Engineer: The target is serine O-acetyltransferase from Actinomycetes, possibly just one domain of it.

Target sequence: MHALAVHRLGTALHGSSRPAARLARPLYRMARALVVSVYHVELPATARIGRRLFMPHPHGIVVVPGATLGDDCMIRHNVTVGAGSDTRGGTPTIGDRVQFGPGSIVMGDVHVGDDVLIGPGAVVIHDVPAGSRVLAPAATARPAKSRRAA

Starting minibinder: DREEMERLLRRFQRALREAGLHDVEPKLRELDDGDFIIFMKPPSRDAEKIIRILLDLIMEVLREN

This is the structural model for those sequences.
Amino acid sequence: MHALAVHRLGTALHGSSRPAARLARPLYRMARALVVSVYHVELPATARIGRRLFMPHPHGIVVVPGATLGDDCMIRHNVTVGAGSDTRGGTPTIGDRVQFGPGSIVMGDVHVGDDVLIGPGAVVIHDVPAGSRVLAPAATARPAKSRRAA
Amino acid sequence: DREEMERLLRRFQRALREAGLHDVEPKLRELDDGDFIIFMKPPSRDAEKIIRILLDLIMEVLREN
Repeated sequence: MHALAVHRLGTALHGSSRPAARLARPLYRMARALVVSVYHVELPATARIGRRLFMPHPHGIVVVPGATLGDDCMIRHNVTVGAGSDTRGGTPTIGDRVQFGPGSIVMGDVHVGDDVLIGPGAVVIHDVPAGSRVLAPAATARPAKSRRAA
Repeated sequence: DREEMERLLRRFQRALREAGLHDVEPKLRELDDGDFIIFMKPPSRDAEKIIRILLDLIMEVLREN
């Protein structure tokens, strides 16, 4: 997984004052730009991402700087782990073994406990206790125009 | 150091040629604050190879210093 490998390298370079890290920085920036333009995955160097992150469909994923994800999380496509509004900033803190359904959003200064399952399209803006399942409402179908009565 | 960055750019260019990526022409620019950037036209079909080459080169630089 190139996107995760580039993130891990970015974290290592960000924490280093070595001359070698400074020399490597332009190469890292190019690699990051390519990951963003090809995969549309944003994993900034300052996001704290635990071990064994699994991204089965690595596209359309945005993680804000400063966000924290624990170990063994799974992130499907089109997931946002984002900052709150500019007046109520803060970044999410995500526990271990959290699963993010496609299109789900976690925003702001929220704590998501361990073993949470976030369903497709769910929007999380409040703390979630460990072990919870967060489900978005199912869609409602409405006929476009009347049909003959059967 | 600009001279070191130019040598690093040439290593990158060589690795691209060895991988058969002859139409990828990275260039170096010095910023106002003394930092450097590498830029090139956006590739659409070879980006994964280029990312791998960049990762390998970064690891070589870190081992050498």

Analyst: All structures and binding effects here are computed rather than measured, so they may be mistaken.

Engineer: What does the binder swap A47R do?

Analyst: It is predicted to be neutral. In the binder's second helix, alanine meets only target V38, while arginine also reaches L34 and hydrogen-bonds to S37. The extra contacts bring no clear gain, so the parent sequence stays.

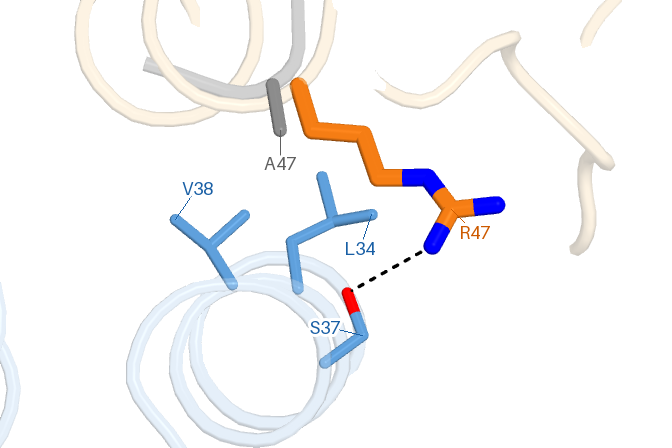
A47R beside target L34, S37 and V38, with the old side chain gray, the new one orange and target residues blue. These views use one predicted model apiece and draw its polar contacts as dashes; the text follows the consensus of the predictions, so the two can differ.

Engineer: And L55I, further along that helix?

Analyst: This variant is a better predicted binder and becomes the parent sequence. Leucine rests against target V6, whereas isoleucine touches H2, V6 and L9. Branching closer to the backbone probably suits this largely nonpolar patch. The gain comes despite losses elsewhere, including the salt bridge from binder D35 to target R29.

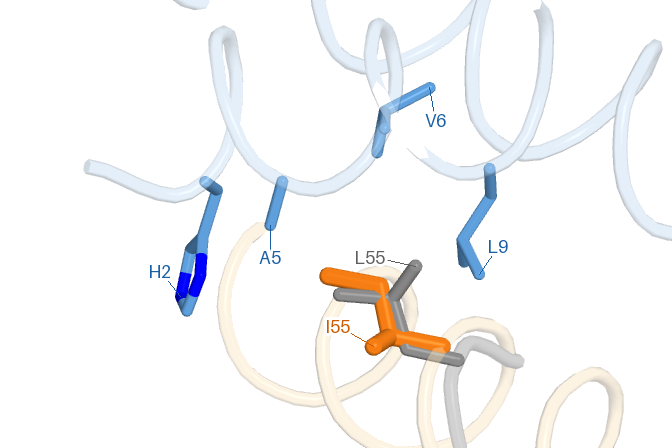
L55I with target H2, A5, V6 and L9.

Engineer: What about putting a charge in the same helix with L57E?

Analyst: It scores level with the parent sequence and is not kept. Leucine lies against target L27, which glutamate only grazes, and binder D35 regains its salt bridge to target R29. Position 57 may be peripheral enough to leave a charge in water.

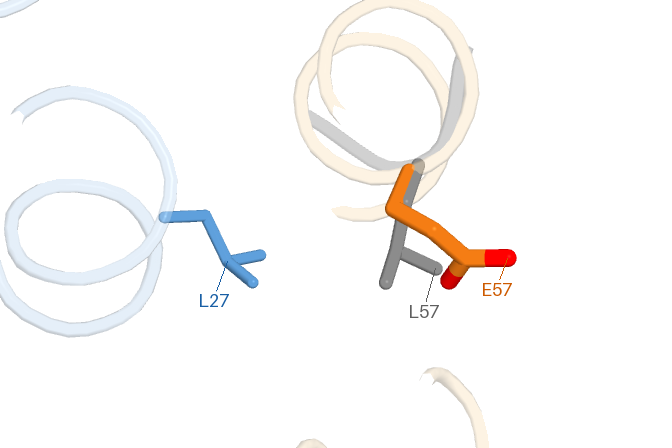
L57E next to target L27.

Engineer: How do I51L, V61T and N65V fare together?

Analyst: They are expected to hurt, so the parent sequence stands. Leucine at 51 retains target H2, L34 and V35 and adds A31 and Y39. The more polar threonine at 61 keeps target L23 but loses A20. At the binder's tip, valine contacts target A20 but cannot make asparagine's side-chain hydrogen bonds, and the bond to R18 goes. Any of these could be responsible.

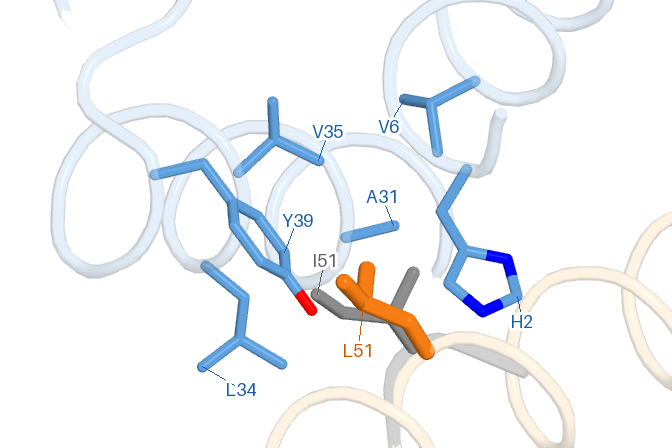
I51L among target H2, V6, A31, L34, V35 and Y39.

Engineer: What happens with D35E, F36K and L54E?

Analyst: The variant scores far below the parent sequence and is dropped. The binder shifts position. On its second strand, E35 forms a salt bridge with target R29, while K36, like the phenylalanine before it, only brushes P26. In the second helix, leucine at 54 lies against target L27, M30 and A31; glutamate loses L27 and hydrogen-bonds to the A31 backbone. Burying a charge among these nonpolar residues is a plausible cause, though the swaps are not separated.

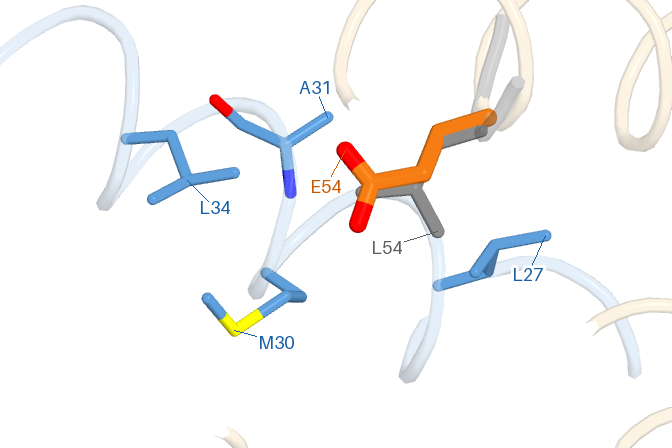
L54E with target L27, M30, A31 and L34.

Engineer: And three large aromatics, F12W, M40Y and A47W?

Analyst: They are predicted to impair binding severely and are discarded. In the parent sequence, first-helix F12 skims target L27, loop residue M40 sits against target M30, and A47 lightly meets target L34 and V38. The variant has no reliable docked arrangement, so its contacts are unknown. Crowding is possible, but no single ring can be blamed.

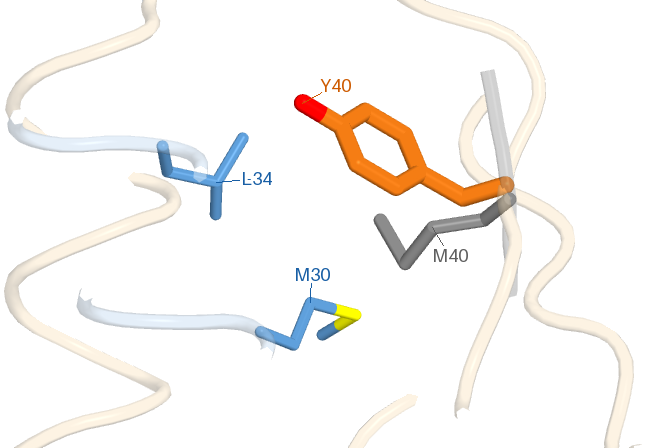
M40Y near target M30 and L34.

Engineer: What comes of combining L8V, A47R and I58M?

Analyst: The combination is predicted to improve binding, and all three swaps enter the parent sequence. In the first helix, the smaller V8 keeps target L27 but gives up L23, which binder E4 now contacts. R47 again reaches target L34, V38 and S37. Methionine at 58 meets the same target residues as isoleucine: L9, L27 and Y28. Binder D35 also recovers its salt bridge to target R29. Flexible methionine may settle better between its neighbours, but the contacts do not single out a cause.

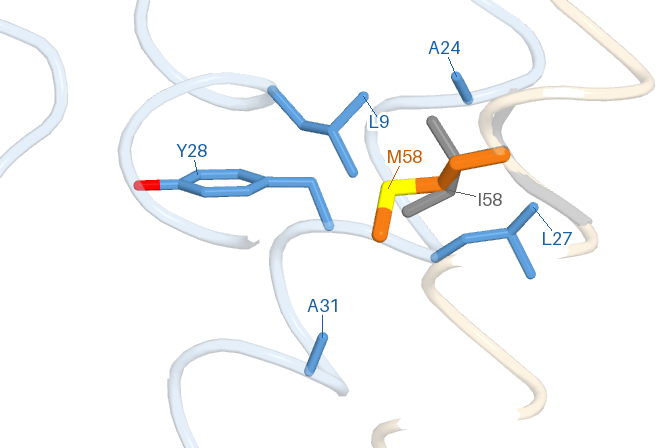
I58M among target L9, A24, L27, Y28 and A31.

Engineer: How does M5W do in the first helix?

Analyst: No real change is predicted, so methionine stays. Tryptophan preserves the contacts with target L23 and P26 and adds R22, while binder R52 loses target H2 and binder V61 loses target L23. There seems to be room for a ring here, without any net reward.

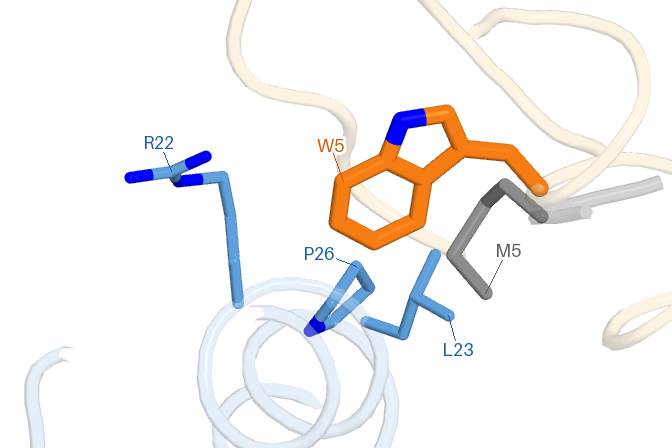
M5W beside target R22, L23 and P26.

Engineer: And tryptophan in the second helix, L54W?

Analyst: That swap is predicted to be strongly deleterious and is left out. Leucine nestles against target L27, M30 and A31, but with tryptophan no dependable complex emerges. As this is the only swap, position 54 evidently matters. Together with the glutamate variant, it suggests a snug site for a medium-sized nonpolar side chain.

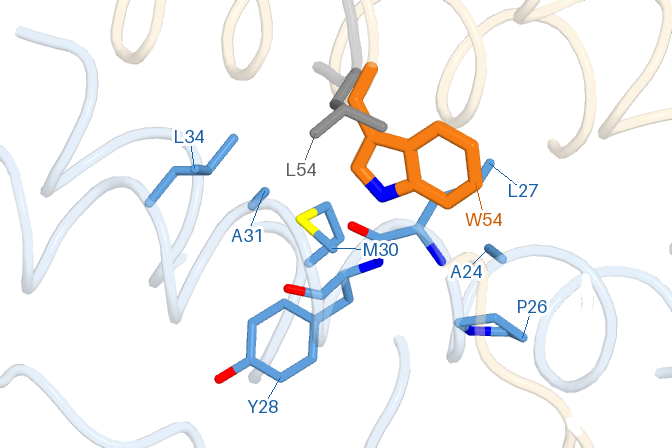
L54W laid onto the earlier design's pose, near target L27, M30, A31 and L34.

Engineer: What if R47A restores the original alanine?

Analyst: The variant scores about the same, and the parent sequence keeps arginine. Alanine loses target L34 and the hydrogen bond to S37, and only grazes V38. Since this exchange is neutral in both directions, the earlier gain probably comes from L8V, I58M or both.

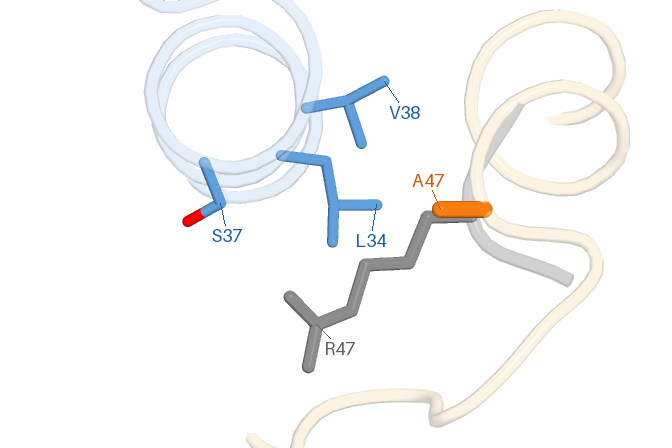
R47A with target L34, S37 and V38.

Engineer: What do I37M, I51V and V61M do as a group?

Analyst: They make a poorer predicted binder and are not adopted. Strand position 37 hardly reaches target P26 with either side chain. Valine at 51 keeps target H2, L34 and V35, though with one carbon fewer it may fill the space less well. Methionine at 61 extends from target L23 to A24 and L27, while binder N65 loses target A20. The contacts leave the decline unexplained.

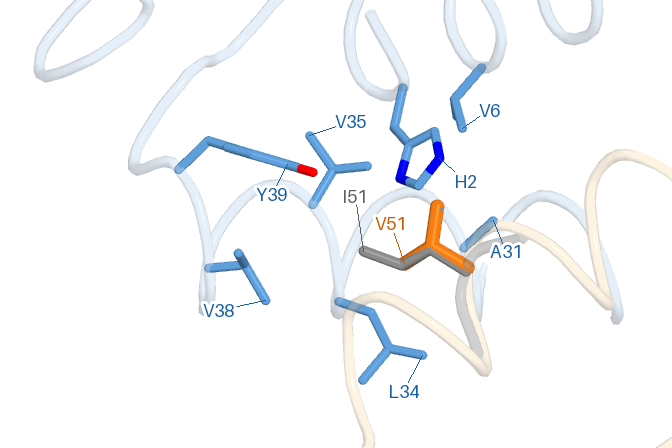
I51V among target H2, L34, V35 and their neighbours.

Engineer: How about N65D at the binder's C-terminus?

Analyst: Its predicted effect is negligible, so asparagine remains. Aspartate keeps the contact with target A20 and adds a salt bridge to R18. A charge pair at a chain end is probably exposed, and water competing for both partners would limit its value.

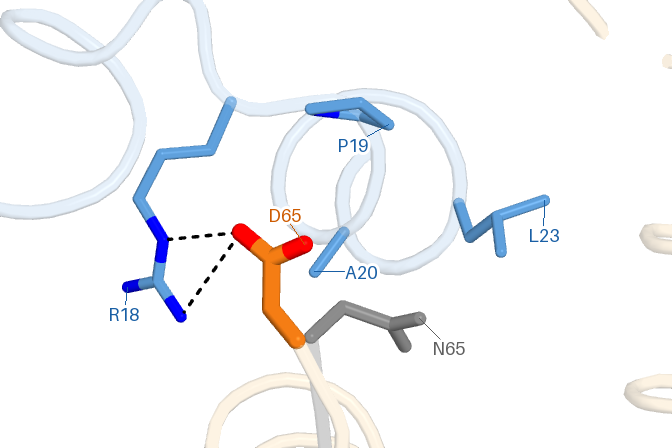
N65D near target R18, P19, A20 and L23.

Engineer: What is the outcome for M40V, I51V and I55R?

Analyst: This set is expected to hurt badly, and the parent sequence is retained. V40 still meets target M30, and V51 still meets target H2, L34 and V35. Arginine at 55 hydrogen-bonds to target H2 and touches A5 and L9, but loses isoleucine's contact with V6. A charge in that nonpolar patch may be costly, although the two smaller side chains could contribute.

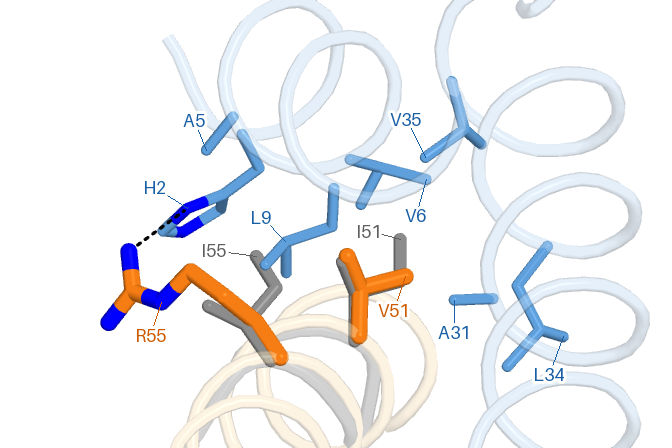
I51V and I55R with target H2, A5, V6, L9, L34 and V35.

Engineer: And M5Q, E48M and I55K?

Analyst: The variant scores far below the parent sequence and is set aside. No trustworthy binding arrangement is found. In the parent sequence, M5 contacts target L23 and P26, second-helix E48 touches target V38 and hydrogen-bonds to Y39, and I55 covers target H2, V6 and L9. Methionine cannot replace that hydrogen bond, and the other swaps put polar groups against nonpolar surface. A charge at 55 is again suspect, but never appears alone.

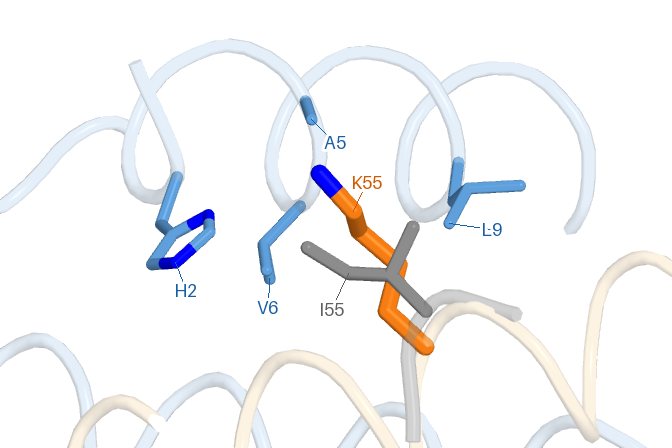
I55K laid onto the earlier design's pose, with target H2, A5, V6 and L9.

Engineer: What does F39V do on the second strand?

Analyst: It is predicted to be neutral and is not carried forward. Phenylalanine only skims target M30, and valine makes no consistent contact with the target, so there is apparently little to lose.

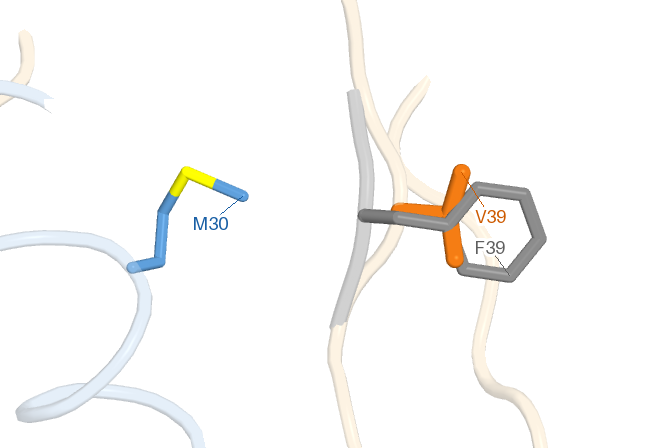
F39V near target M30.

Engineer: And M5L?

Analyst: Predicted binding is essentially unchanged, so the parent sequence stays. Leucine touches target L23 and P26 just as methionine does. Given the similar result with tryptophan, this position seems to accept nonpolar side chains of varied shape.

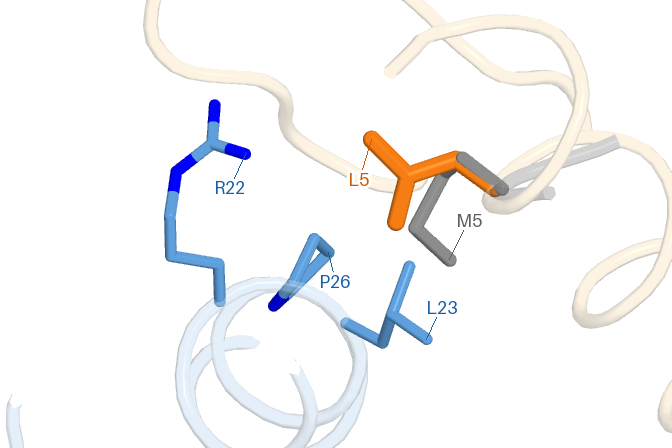
M5L beside target R22, L23 and P26.

Engineer: Which design comes out best overall?

Analyst: The one carrying L8V, A47R, L55I and I58M. It is a better predicted binder than the starting design, and its interface is modelled with confidence.

Final sequence: DREEMERVLRRFQRALREAGLHDVEPKLRELDDGDFIIFMKPPSRDREKIIRILIDLMMEVLREN

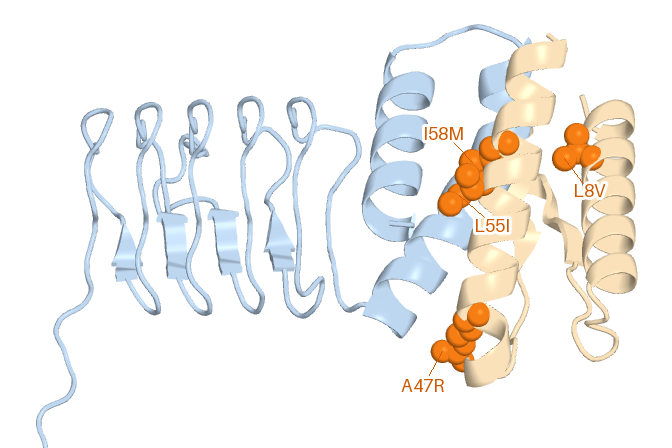
The final complex, with the target pale blue, the binder pale orange and the side chains that differ from the start as orange spheres.

Engineer: So what does this target want from a binder?

Analyst: The predictions favor a close nonpolar fit against its helices, carried mainly by the binder's second helix. I51 meets target H2, L34 and V35; L54 meets target L27, M30 and A31; I55 meets target H2, V6 and L9; and M58 meets target L9, L27 and Y28. Binder L62 extends this surface to target L13, A20 and A24, with binder V8, I38 and M40 alongside at target L27 and M30.

The clearest preferences are isoleucine over leucine at binder position 55 and leucine over tryptophan at 54. V8 and M58 are supported only as a pair. Binder D35 pairs with target R29 and binder E48 hydrogen-bonds to target Y39, though neither contact's worth is isolated. Binder positions 5, 39, 47, 57 and 65 tolerate the single swaps tried, and new polar contacts at 47 and 65 bring no predicted gain.

The predictions argue against a bulky ring at 54. More tentatively, because the evidence comes from combined swaps, they also argue against charges at 54 or 55, replacing I51, and adding several large aromatics at once.